Sequence variants of a minibinder against a bacterial GNAT-family acetyltransferase

The site on this bacterial GNAT-family acetyltransferase posed a mixed chemical problem. Its strands carried acidic and basic side chains among aromatic and aliphatic ones, so a binder had to cover nonpolar surface while accommodating both charges and exposed backbone groups. Nothing was assayed; all structures and effects on binding were computed by a model.

Target sequence: MIIRKYQSLDCEEMAQLFYGTVHTINRKDYSKEQLDVWADGKVDIESWNQRYLSSHTLVAIEDKRIVGFGNIDDQGYLDMLYVHKEYQNNQIATKLCDQLEKFVTSKITTYASISAREFFEKRGYRVIRENEVIRKGITLTNYLMEKE

Starting binder sequence: LSHLFDLDNPKQRRIFFRNLRRVIVAFFDVIYYGGRVIYYAIRGDRRRFRREYREFRDAQRQFKVFTINLLGLIHPQ

The predicted pose of the binder on its target:
């Protein structure tokens, strides 16, 4: 497995990875309606590209395909962290976070899904609060988490 | 923006205004700590300047993360 810097050509594959993971892995903790508003399959590729170019974005490569990605900004906001649905439990999220967290020395803040809460707790993040977001009339629960 | 939530839904109304309150508080924290940074920069107080600058940056980050949540732009992991 190789972890490298994001390139704009990665964006469409990352969008497919994101959709696949949300609709399979997160099914345990979220309803279909919640998953449909979380990942509706209509990613604006140019908007995503700008998002990843404007922050520290890493991609994990194995078997000649993207198996994970994540990003963090200079303010310590960990925005995205996703692992391919077929590559779960291979420490890909751990290895991505190890490198992403090195970009900042500040407090790191993230919104963790119900599915990801335990992963972040094991990394030394603590839950600040249970958080609710409204998206297209559907309420999604996640956790505001921080690591000093 | 008027379609971010249903005003006639009491639960969604409570969530929206709670999220809005957090954004508003974070906004005023940015203003407050920004002013203190400027004050101690003019006074040449290096120790207090660095302290207030850290608080200013923290307030800016909180403003960003609460604004993203209010607008429903979060992609939880």
């Amino acid at each position: 497995m190789i972890i490298r810097k994001y390139q704009s050509l990665d964006c469409e594959e990352m969008a497919q990875l994101f959709y696949g993971t949300v609709h399979t892995i997160n099914r345990k903790d979220y309803s279909k309606e919640q998953l449909d508003v979380w990942a509706d399959g209509k990613v604006d590729i140019e908007s995503w590209n700008q998002r990843y170019l404007s922050s520290h974005t890493l991609v994990a490569i194995e078997d000649k395909r993207i198996v994970g990605f994540g990003n963090i900004d200079d303010q310590g906001y960990l925005d995205m962290l996703y692992v391919h649905k077929e590559y779960q439990n291979n420490q890909i999220a751990t290895k991505l976070c190890d490198q992403l967290e090195k970009f900042v020395t500040s407090k790191i803040t993230t919104y963790a899904s119900i599915s990801a809460r335990e992963f972040f707790e094991k990394r030394g993040y603590r839950v600040i609060r249970e958080n609710e977001v409204i998206r297209k009339g559907i309420t999604l629960t996640n956790y505001l988490m921080e690591k000093e | 923006l008027s379609h971010l939530f249903d005003l006639d839904n009491p639960k969604q109304r409570r969530i929206f205004f709670r999220n809005l309150r957090r954004v508003i508080v974070a906004f005023f924290d940015v203003i407050y700590y920004g002013g203190r940074v400027i004050y101690y920069a003019i006074r040449g107080d290096r120790r207090r300047f660095r302290r207030e600058y850290r608080e200013f940056r923290d307030a800016q980050r909180q403003f960003k993360v609460f604004t993203i949540n209010l607008l429903g732009l979060i992609h939880p992991q």

The 77-residue binder met the target through two helices and its terminal loops. Each variant was compared with the parent sequence, meaning the best design at that point. All mutations were in the binder.

(1) L4F changed an N-terminal loop leucine that grazed target I134. The model output was greatly impaired binding. The variant could not be placed reliably, and so marginal a contact did not explain the loss.

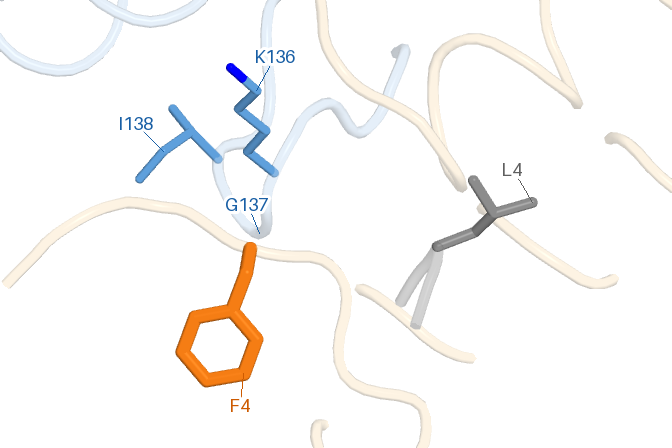
L4F overlaid on the parent pose near target K136, G137 and I138, with the old side chain gray, the new one orange and target residues blue. These views use one predicted model apiece and draw its polar contacts as dashes; the description keeps to bonds found in a majority of the models.

(2) L4K put a positive charge at the same position beside target I134. The prediction was that binding would be severely compromised. No dependable pose emerged. Since both an aromatic and a charged replacement fared badly, leucine may have helped to shape the loop.

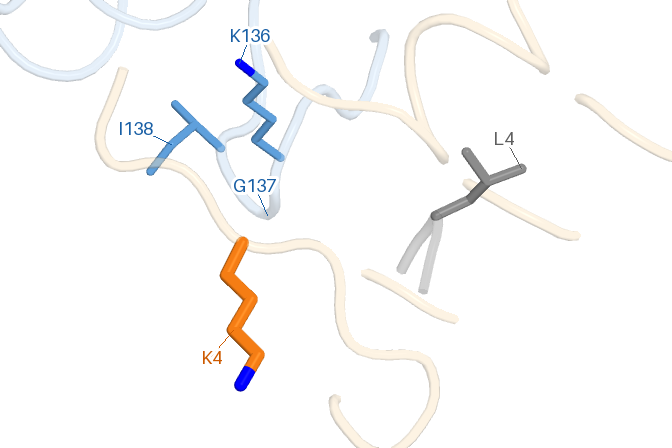
L4K overlaid on the parent pose near target K136, G137 and I138.

(3) I74L altered a C-terminal loop residue that lay against target Y111 and V133 and hydrogen-bonded through its backbone to target R135. After the mutation, predicted affinity was far lower. The binding geometry was uncertain, leaving the cost of this conservative change unexplained.

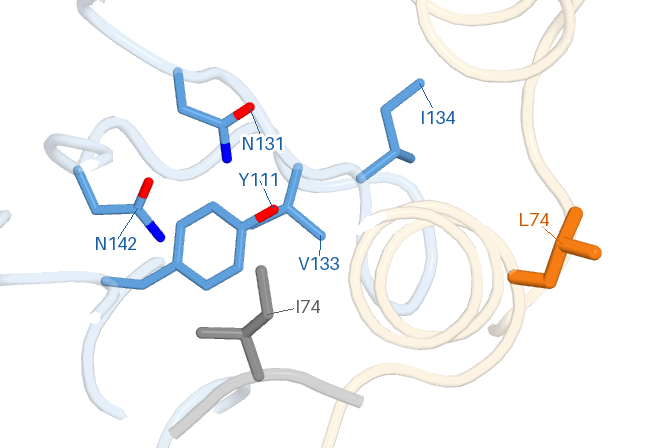
I74L overlaid on the parent pose near target Y111, N131 and V133.

(4) V65G/Q77I replaced a helix 2 valine resting on target Y77, T109 and Y111, and the terminal glutamine, which contacted target M80, L81 and F120 and hydrogen-bonded to L78, D79, T110 and S113. The computed effect was strongly unfavorable, with no reliable placement. Glycine removes packing and tends to destabilize helices, while isoleucine lacks side-chain hydrogen bonding; either could have been responsible.

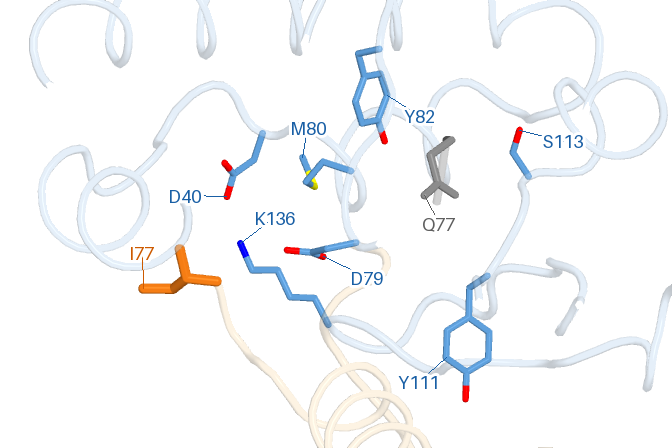
Q77I overlaid on the parent pose near target D79, M80, Y111 and S113.

(5) R18K exchanged the helix 1 arginine that formed a salt bridge with target E132. Predicted affinity was classed as severely compromised, and the pose was unresolved. Retaining the charge was insufficient, perhaps because lysine lacks the reach and hydrogen-bonding geometry of arginine.

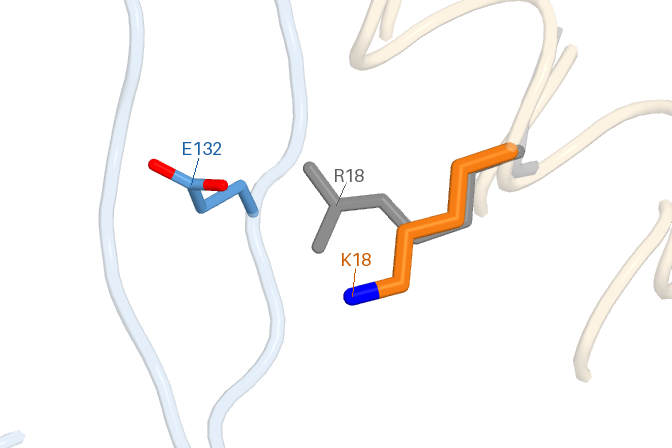
R18K overlaid on the parent pose near target E132.

(6) K11R/V65F changed a helix 1 lysine that only brushed target E132, together with the valine seated against target Y77, T109 and Y111. The model's verdict was a greatly impaired binder, without a trustworthy pose. Phenylalanine may have crowded the tyrosines, although its effect was not isolated.

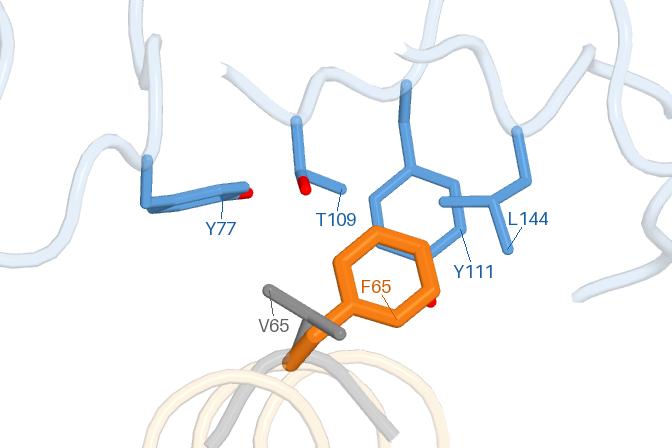
V65F overlaid on the parent pose near target Y77, T109 and Y111.

(7) H75F replaced a C-terminal loop histidine that touched target F18 and M80 and hydrogen-bonded to R51. The model returned essentially unaltered binding, and the parent sequence was retained. Phenylalanine contacted all three target residues and kept the backbone hydrogen bond to target Y82, suggesting that ring packing could substitute for the polar contact.

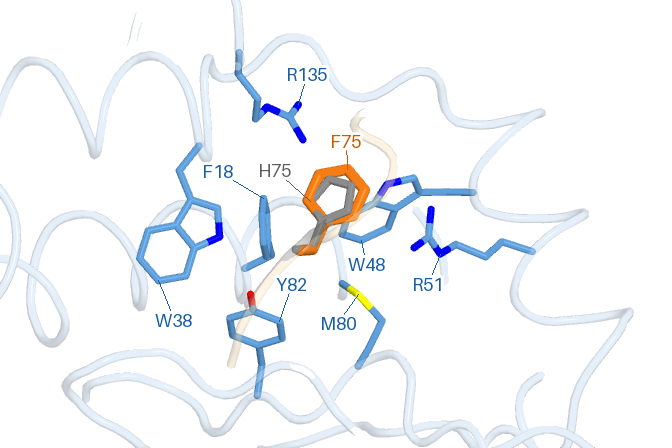
H75F among target F18, R51, M80 and Y82.

(8) R22Y replaced a helix 1 arginine that lay against the similarly charged target R129. Predicted affinity was higher afterward, and this variant became the parent sequence. Tyrosine maintained the packing, and binder F66 also came against target R129. Relief of charge repulsion was the likely benefit.

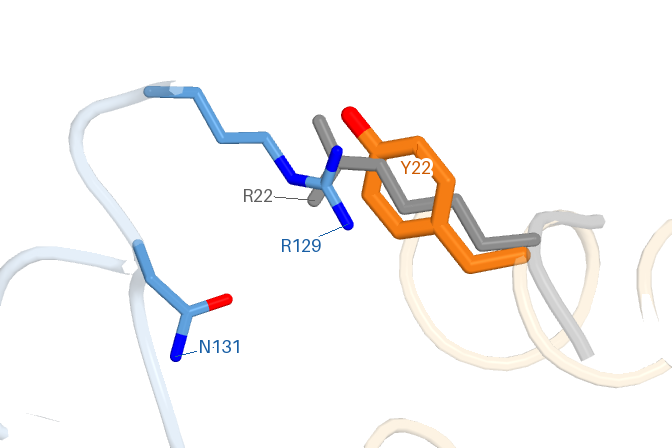
R22Y beside target R129 and N131.

(9) H3R changed an N-terminal loop histidine in glancing contact with target K136 and G137. The computed effect was neutral, and the mutation was not kept. Arginine found no stable partner, consistent with a peripheral position. Elsewhere, binder H75 gained a hydrogen bond to target R135, while binder Q77 lost contact with target T110 and F120.

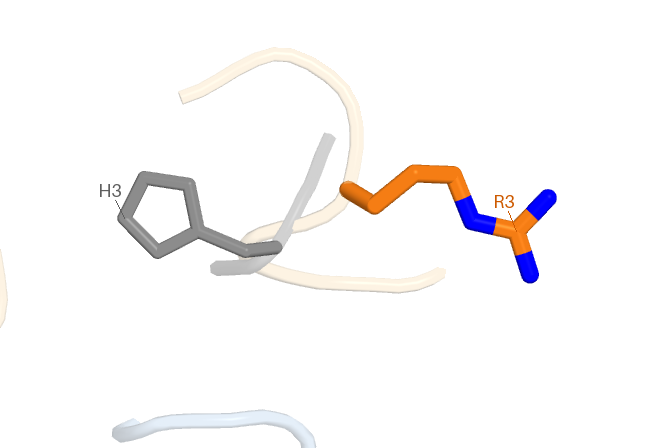
H3R, with no target residue near enough to be drawn.

(10) I15V/D58S shortened a helix 1 isoleucine lying against target E132 and I134 and removed a helix 2 aspartate that, in this parent, scarcely reached target K107. Predicted affinity fell into the severely compromised class, and no pose was secure. Reduced packing or loss of the negative charge could have contributed.

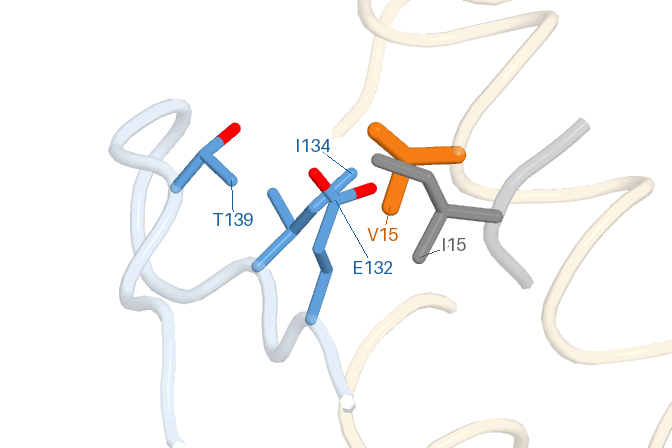
I15V near target E132, I134 and T139.

(11) Q62M/P76M changed a helix 2 glutamine without a persistent target contact and a loop proline resting against target W38 and S113. The variant was predicted to be an improved binder and became the parent sequence. Binder M62 reached target T109, while M76 kept the proline's contacts and added target Y30, L140 and N142. Binder R61 also gained a salt bridge to target E146 and lost its close like-charge approach to K107. Broader nonpolar coverage probably helped, but neither methionine was tested alone.

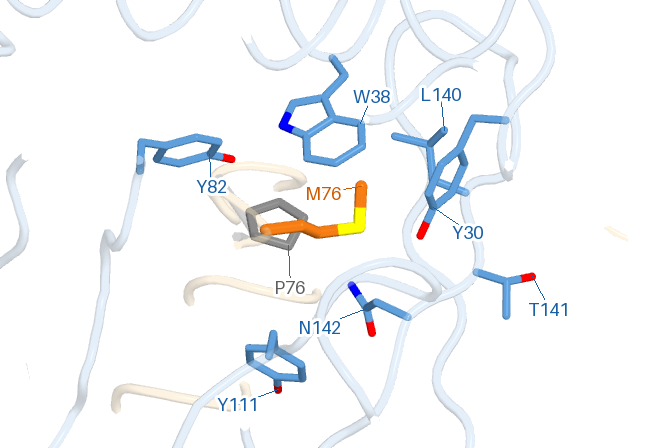
P76M among target Y30, W38, L140 and N142.

(12) R61A truncated a helix 2 arginine that contacted target Q75, G76 and K107, hydrogen-bonded to T109 and paired with E146. Modelled binding was about the same, so the parent sequence stood. Alanine only skimmed target Q75, while binder K11 gained a salt bridge to target E132. The arginine's interactions may have done little more than repay the cost of desolvating and ordering it.

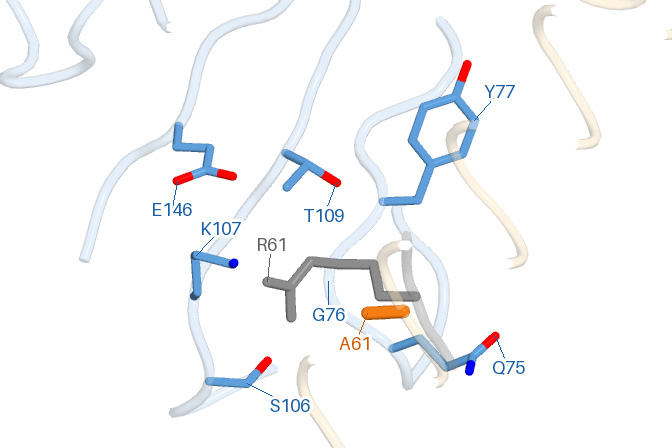
R61A near target Q75, K107, T109 and E146.

(13) N69T/M76Y changed a helix 2 asparagine that touched target Y111 and hydrogen-bonded to N131, and the methionine lying among target Y30, W38, S113, L140 and N142. Binding was expected to be severely compromised. The model could not position the variant with confidence. A lost hydrogen bond, a β-branched residue in the helix or a poorly fitting rigid ring were all possible causes.

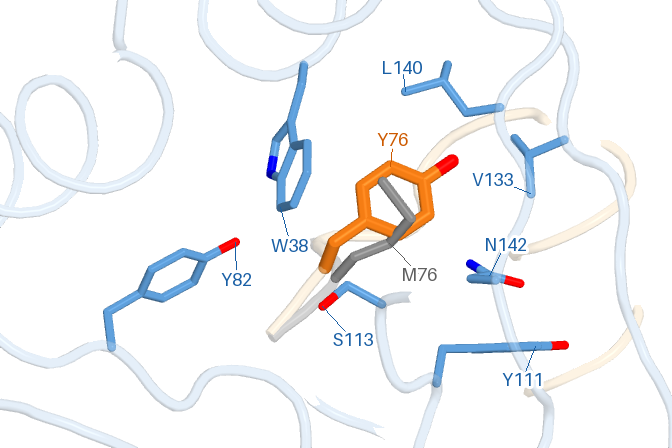
M76Y near target W38, Y82, L140 and N142.

(14) F16Y/R18N altered a helix 1 phenylalanine at the edge of target I134 and the arginine paired with target E132. After these mutations, predicted affinity was lower. Neither new residue held a steady target contact. Loss of the arginine was a plausible cause, given R18K, but the added hydroxyl could not be excluded.

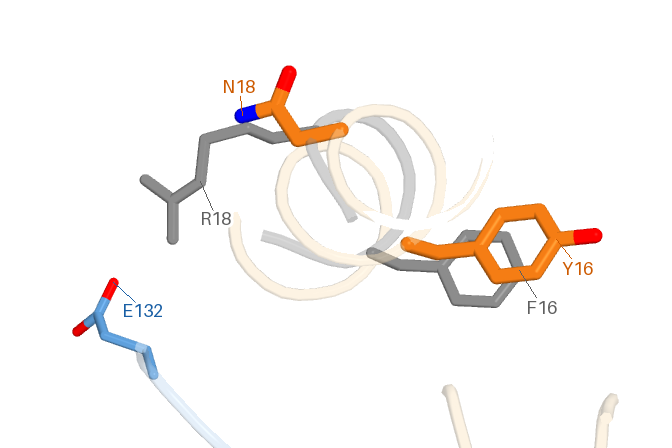
F16Y/R18N near target E132.

(15) I15L shifted the branch point of the side chain covering target E132 and I134. The computational call was neutral, and the mutation was not carried forward. Leucine preserved both contacts, suggesting that equal bulk sufficed. Binder Q12 and N19 lost hydrogen bonds to the target backbone and binder R18 lost its salt bridge, so that bridge alone was unlikely to explain the sensitivity of position 18.

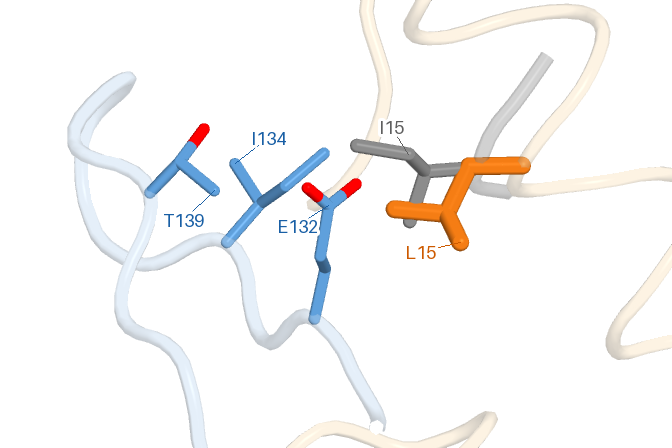
I15L near target E132, I134 and T139.

(16) Y22D/I74N replaced the tyrosine that contacted and hydrogen-bonded to target R129, and the isoleucine against target Y111 and V133. Predicted affinity was classed as essentially unaltered, leaving the parent sequence in place. Binder D22 formed a salt bridge with target R129. Binder N74 kept target Y111, lost V133 and made a backbone hydrogen bond to R135. Charge pairing may have offset reduced packing, or both mutations may have been nearly neutral.

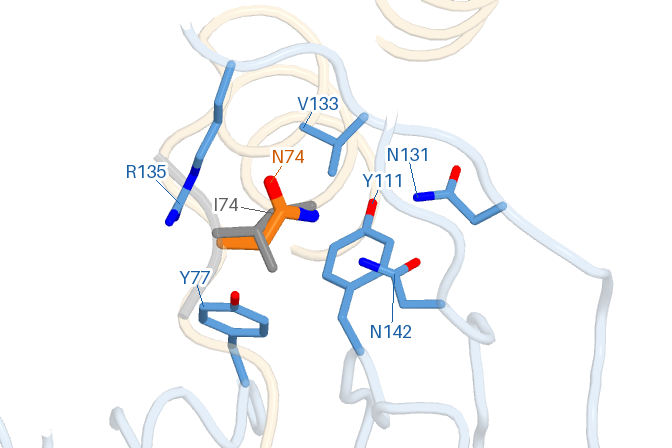
I74N near target Y111, V133 and R135.

(17) Q77T shortened the terminal glutamine, which touched target L81 and F120 and hydrogen-bonded to D79, T110 and S113. The computed verdict was an improved binder, and the mutation was kept. Threonine retained target L81, F120 and T110, added packing against L78 and M80, and hydrogen-bonded to the Y111 backbone in place of D79 and S113. Its compact pairing of a methyl and a hydroxyl probably suited this partly polar, partly hydrophobic pocket.

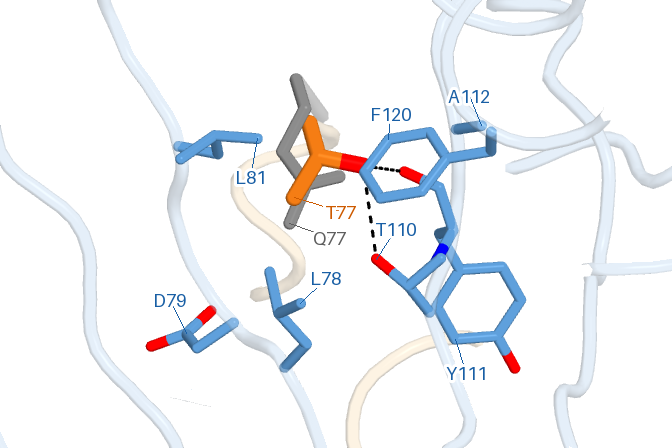
Q77T among target L78, L81, T110, Y111 and F120.

The best design overall carried R22Y/Q62M/P76M/Q77T. It was predicted to bind far better than the starting sequence, with a confidently modelled interface.

Final binder sequence: LSHLFDLDNPKQRRIFFRNLRYVIVAFFDVIYYGGRVIYYAIRGDRRRFRREYREFRDAQRMFKVFTINLLGLIHMT

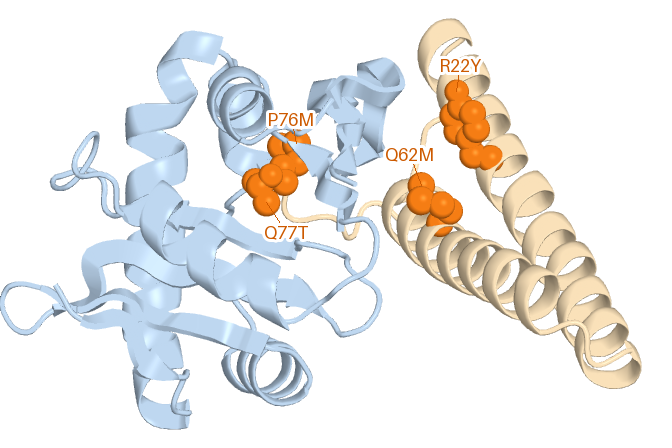
The final complex, with the target pale blue, the binder pale orange and side chains differing from the start as orange spheres.

The predictions favored a C-terminal loop fitted closely to the target. Threonine at binder position 77 combined nonpolar contact with hydrogen bonds to target T110 and Y111. Methionines at binder positions 76 and 62 were favored as a pair, finally contacting target W38 and N142, and T109 and L144, respectively. Binder position 75 accepted histidine or phenylalanine. Opposite target R129, binder position 22 favored tyrosine over a positive charge, and aspartate was tolerated alongside I74N.

Elsewhere in the binder, the predictions favored retaining L4 and R18, with isoleucine or leucine at position 15 over target E132 and I134. Binder V65 and N69, beside target Y111, were best left intact, although that evidence came only from double mutants, as did the cautions against V15, S58, Y76 and I77. Binder H3 and R61 appeared replaceable. Chemical similarity was no guarantee of tolerance, since R18K and I74L each caused a large predicted loss of binding.